The binder covered a surface made of a methionine-bearing loop, neighbouring strands with exposed aromatic and polar side chains, and a helix rich in alanine and charged residues. The target was a DUF4920 domain-containing protein from the Bacteroidota/Chlorobiota group, possibly a single domain of it, and the binder was a helical minibinder of 78 residues. Nothing here was made or assayed, and every structure and binding effect is a prediction.

Target sequence: MKYLLLIATLVFTLNSCDNASQTKNKTEQKQVLNPVEGEVYGNKIANENIIMANTLAQQMANDDEMELKLEGNINAVCQMSGCWMDMNLGDGEIVHVTFKDEAFTLPKDITGKNAVIEGVAIRQEVPVAELKKAAIAEGKSQDEIDAINQPKIEYYFEANGVTLRK

Starting binder: PPPLPPPERRRRLERLLERLERGGWEAFRRLDPREARLLEEYAEEDPEFAEALRELHRRGRRGMRRFLERAREVVRRQ

Computed backbone of the complex, before any changes:
Amino acid sequence: MKYLLLIATLVFTLNSCDNASQTKNKTEQKQVLNPVEGEVYGNKIANENIIMANTLAQQMANDDEMELKLEGNINAVCQMSGCWMDMNLGDGEIVHVTFKDEAFTLPKDITGKNAVIEGVAIRQEVPVAELKKAAIAEGKSQDEIDAINQPKIEYYFEANGVTLRK
Amino acid sequence: PPPLPPPERRRRLERLLERLERGGWEAFRRLDPREARLLEEYAEEDPEFAEALRELHRRGRRGMRRFLERAREVVRRQ
Repeated sequence: MKYLLLIATLVFTLNSCDNASQTKNKTEQKQVLNPVEGEVYGNKIANENIIMANTLAQQMANDDEMELKLEGNINAVCQMSGCWMDMNLGDGEIVHVTFKDEAFTLPKDITGKNAVIEGVAIRQEVPVAELKKAAIAEGKSQDEIDAINQPKIEYYFEANGVTLRK
Repeated sequence: PPPLPPPERRRRLERLLERLERGGWEAFRRLDPREARLLEEYAEEDPEFAEALRELHRRGRRGMRRFLERAREVVRRQ
């Protein structure tokens, strides 16, 4: 009888740990009134204050980090596990989107779809020297490397939610 | 599909790396399912390769150099 009670307690504790992880994810979801309609990954997104992706550069002119909701077309998605996507910013520019805590992944066949993302946008200035190093590593021609004479702004986004519009 | 025999798997990694070295991030963005599975297999076997691959996913283009350096080391050791 003593050993049977100890065994039952141990099993119950292990199951509680697994449930605690699932409960933590549920507890962090906010109530969202009037969410963006579509296929939801991660948190639902309120259908307000959504910035078009092609204005991101203007929106971030004076801030290297901002909480934003962006809408744009998906340029590419990770073909391994769907663990990142690129969103078009216009003029051949993209924002590289990853998912907070790797909490969700996306389907791999969604290139060209419209999406709304919510999270933190990050702007980084990349110096000419670093751009040249990257071009060398990628095997660019000397003419291509020599054409690099200005720093480039790169954009990153850590999303806590993605909604694919229909 | 069944896993490739080890010598064939290594030769496919070598060809994939040559393509990625020429095309960089753009080539990586367009991996097909067989190429993706090949990289996953190596990541399951080599923790440093797995870390380089995770960094590549996180940083995109900026992660390519470290990833290619690590992948060349994996090929050399085979």

In each mutant, the changed residues belong to the binder and their contact partners to the target.

The first mutant was H57Y+G60I. H57 lay against M80, C83 and W84 and hydrogen-bonded to W84 and, through backbone, H96, while G60 grazed H96. Computed binding went down, and no reliable pose emerged. Both replacements were larger, so crowding was a plausible cause.

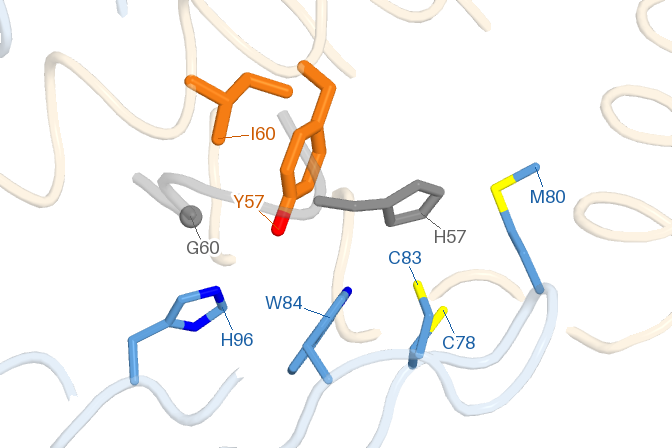
H57Y+G60I overlaid on the earlier pose near M80, W84 and H96, with old side chains gray, new ones orange and target residues blue. In every panel, a dashed line is a polar contact in that particular model; the discussion ignores those that don't recur across predictions.

E21Y+L31S changed a glutamate at the fringe of A137, E138 and G139 and a leucine resting on M80. The pair was predicted to be deleterious, and the binder's placement became uncertain. Serine may have left M80 less covered, though the tyrosine could equally have been responsible.

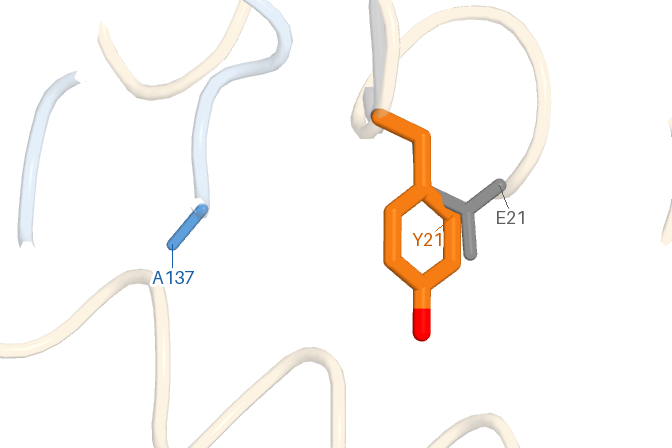
E21Y overlaid on the earlier pose near A137.

In F28Y+R65V, the phenylalanine had touched M80 and the arginine A137. Computed binding went up, and this became the working design. Y28 lay against W84, and V65 met both A134 and A137. Binder W25 gained a hydrogen bond to D86, while H57 lost its bond to W84, and L31 and A36 eased off M80. Valine probably suited the small, nonpolar alanines, but neither change was tried alone.

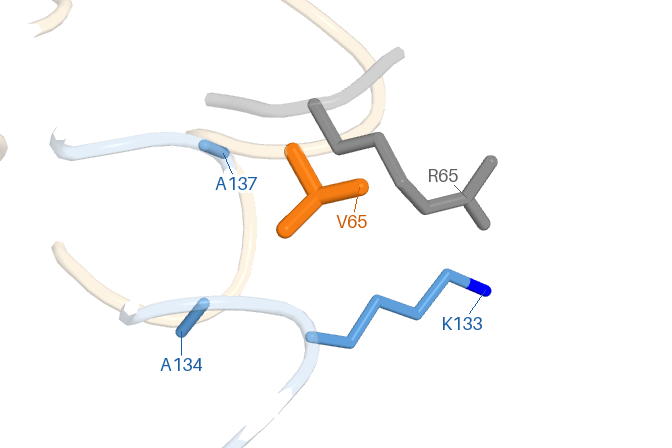
R65V beside K133, A134 and A137.

R30Q+L31I replaced an arginine with no lasting target contact and a leucine that now only brushed Q79 and M80. This was predicted to be beneficial and was carried forward. Q30 and I31 touched the target no more than their predecessors had. Binder A36 returned to M80, while the W25 bond to D86 and the V65 contact with A134 lapsed, so the contacts offered no clear explanation.

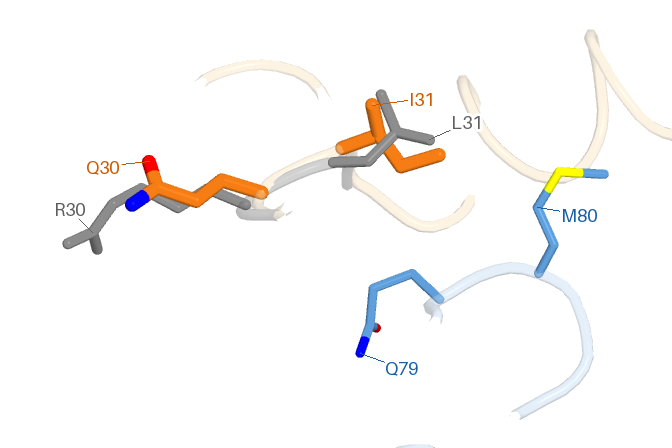
R30Q+L31I with Q79 and M80.

R22Y+E40Y put tyrosines in place of an arginine skimming E138 and a glutamate lying against M80. Computed binding went down sharply, with no dependable pose. A ring at position 40 may have been too bulky beside M80, although the loss of positive charge near E138 could also have mattered.

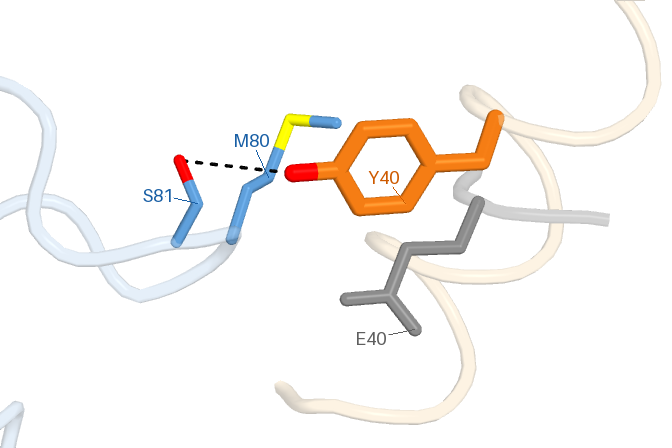
E40Y beside M80 and S81.

Next came H57A+R62K. H57 sat against C83 and W84 with a backbone hydrogen bond to H96, and R62 touched V126 and formed a salt bridge with E154. The prediction was strongly deleterious, and the complex could not be modelled with confidence. Alanine presumably left a gap where the ring had been, and lysine may have matched arginine's contacts poorly.

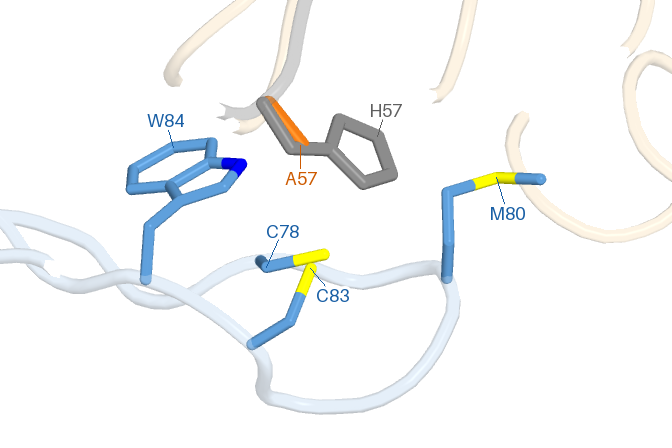
H57A with C78, M80, C83 and W84.

Y28M+E40R altered two neighbours of M80, which Y28 touched lightly and E40 more fully. Computed binding fell a long way. M28 had no persistent contact, but R40 still lay against M80 and binder I31 joined it there. The contacts did little to explain so large a drop, for which the lost ring and the reversed charge were both candidates.

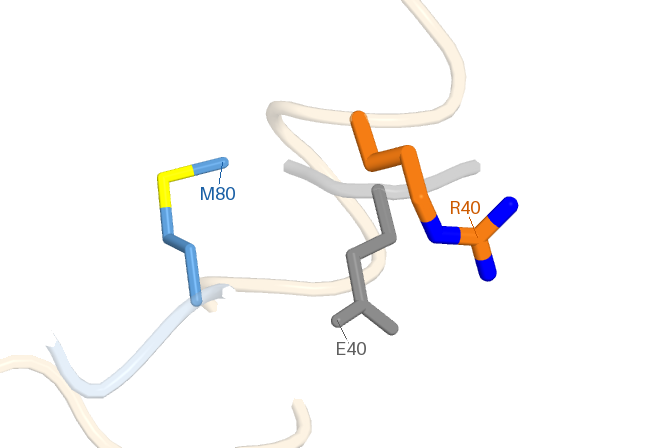
E40R next to M80.

R58K+V65I made conservative changes to an arginine at the edge of H96 and T98 and to the valine on A137. The pair was predicted to be neutral and was not kept. K58 stayed peripheral, and I65 reached A134 as well as A137, suggesting room for either branched side chain.

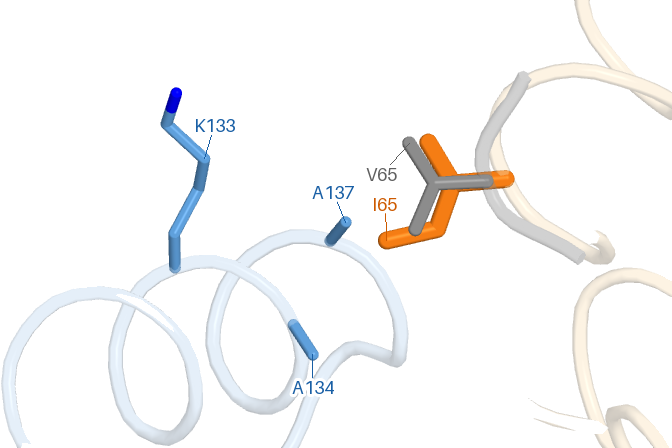
V65I against K133, A134 and A137.

H57W+R61K changed the histidine on C83 and W84, along with an arginine in marginal contact with E138. Computed binding went down. W57 kept the histidine's contacts and added M80, while K61 paired with E154 but came close to the like-charged K152. That repulsion, or strain from fitting the larger ring, may have outweighed the added contacts.

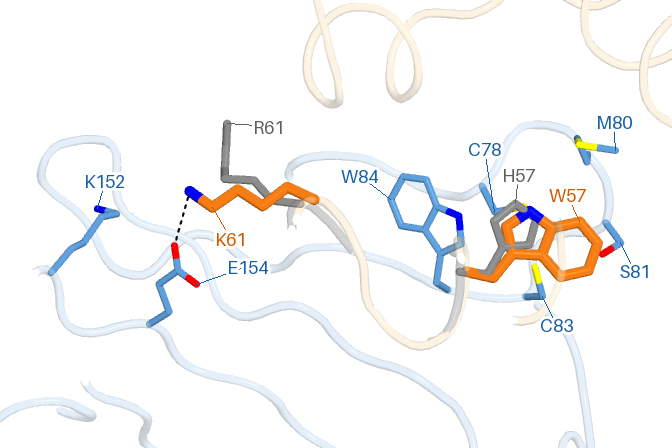
H57W+R61K with M80, C83, W84, K152 and E154.

H57F+R61Y placed uncharged aromatic rings at the same two positions, by W84 and E138 respectively. This was predicted to be highly deleterious, and no trustworthy pose was found. Phenylalanine lacks histidine's polar nitrogens and tyrosine lacks arginine's charge, and either loss could have contributed.

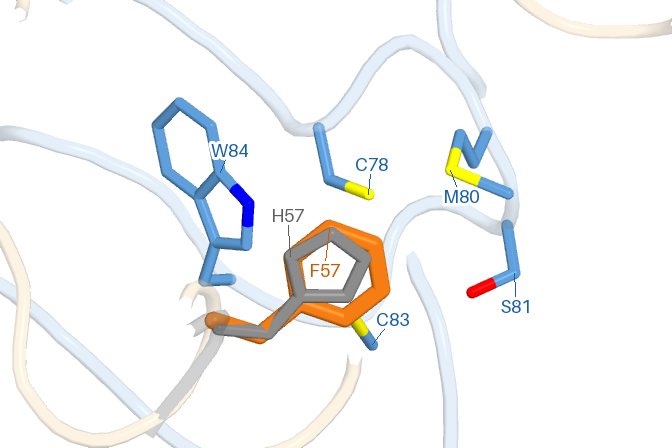
H57F overlaid on the earlier pose among C78, M80, S81, C83 and W84.

R29Q changed an arginine that hydrogen-bonded to N75 and lay across A76 and W84. Computed binding went up markedly, and the mutant became the working design. Q29 kept those contacts and added a hydrogen bond to D86. Elsewhere, binder W25 regained its bond to D86, Y28 settled on W84, and the backbone of E21 bonded to that of G139. The shorter, neutral amide probably fitted between N75 and D86 in a way that let its neighbours seat more closely.

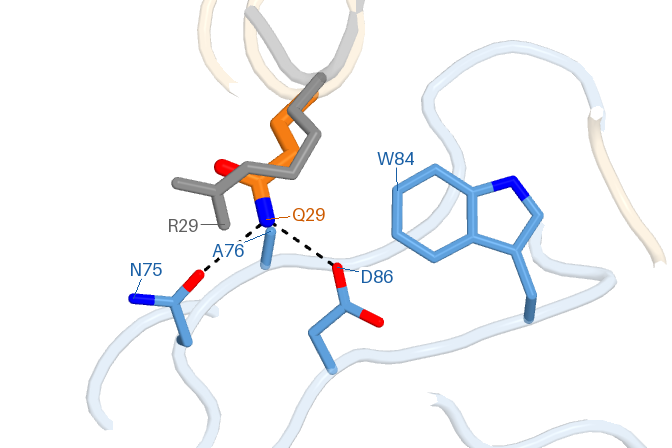
R29Q with N75, A76, W84 and D86.

R58V shortened the arginine bordering H96 and T98. Computed binding was essentially unchanged, and the working design stayed as it was. V58 made only glancing contact with those residues and Y156, and the backbone bond from binder E21 to G139 disappeared. Position 58 appeared to contribute little.

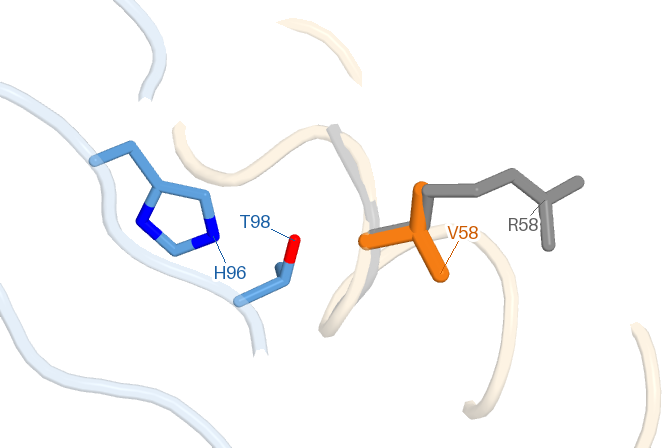
R58V near H96 and T98.

In R62K+L68V, the arginine had touched V126 and paired with E154, and the leucine had rested on A137. The changes were predicted to be deleterious. K62 traded those partners for Q124 and Y156, and V68 no longer held contact with the target. The binder also lost the contacts of E21 with G139, H57 with M80 and R59 with E130. Both new side chains may have been too short to do the old ones' jobs.

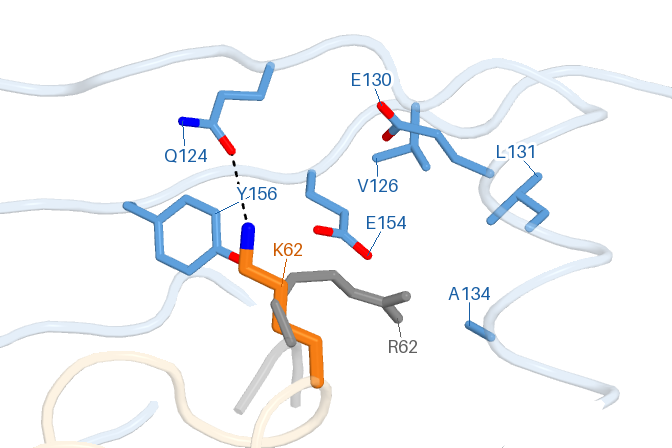
R62K among Q124, V126, E154 and Y156.

Q29R+G60P changed the glutamine bonded to N75 and D86 and the loop glycine whose backbone bonded to H96. Computed binding went down. R29 formed a salt bridge with D86 but no bond to N75, and P60 simply leaned on H96. Binder R61 moved onto V126, E130 and A134, while R59 lost E130 and Y156, and R62 lost V126. Proline has no backbone NH and may have reshaped the loop, but the returning arginine could account for the drop by itself.

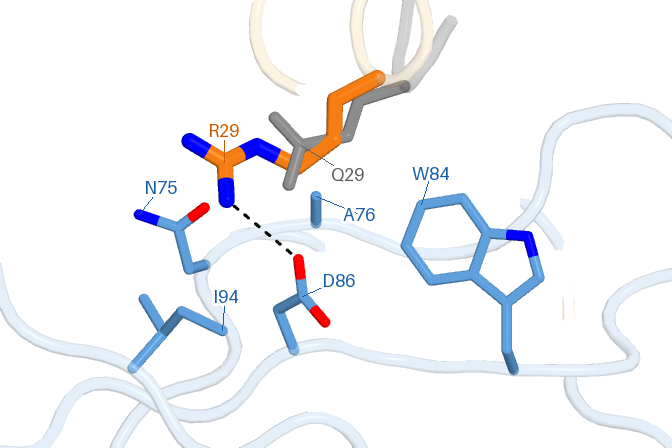
Q29R with N75, A76, W84 and D86.

Q29R+V65R restored the starting arginines, replacing the glutamine between N75 and D86 and the valine that now lay against K133, A134 and A137. Predicted to be strongly deleterious, this too was dropped. R29 bonded to N75 and paired with D86, but R65 only skimmed the alanines. Binder A36 picked up Q79, while E21 lost G139 and R59 lost E130 and Y156. The salt bridge apparently could not make up for a looser fit.

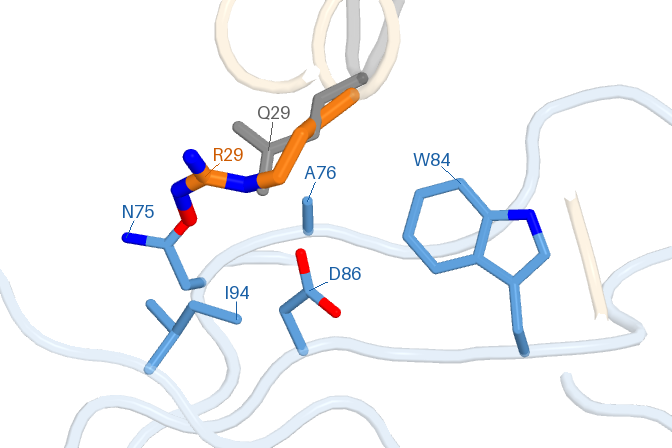
Q29R beside N75, W84, D86 and I94.

The best design overall was the one reached with R29Q, carrying F28Y+R29Q+R30Q+L31I+R65V relative to the start. Its computed binding was far higher, and its interface was modelled with confidence.

Final binder: PPPLPPPERRRRLERLLERLERGGWEAYQQIDPREARLLEEYAEEDPEFAEALRELHRRGRRGMVRFLERAREVVRRQ

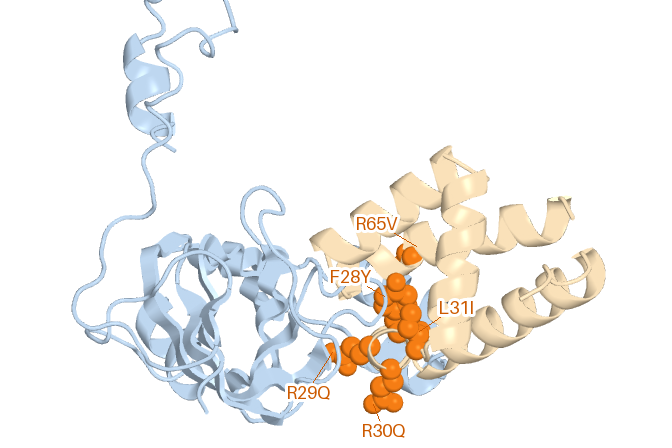
The final complex, with the target pale blue, the binder pale orange and the changed side chains as orange spheres.

The predictions favored a binder that surrounded target W84 with aromatic W25 and Y28 and with H57, and enclosed target M80 with A36, L39, E40, L53 and H57. The clearest preference was for glutamine over arginine at binder position 29, bonding to target N75 and D86. Along the target helix, they favored branched nonpolar side chains: valine or isoleucine at 65 and leucine at 68, facing A137. Binder arginines 59, 61 and 62 paired with target E130, E138 and E154, and G60 made a backbone bond to H96, whereas position 58 tolerated substitution.

The predictions argued against replacing H57, E40, G60, R61 or R62, and against losing the ring at 28. Each of those warnings came from paired changes, so the individual costs remained uncertain.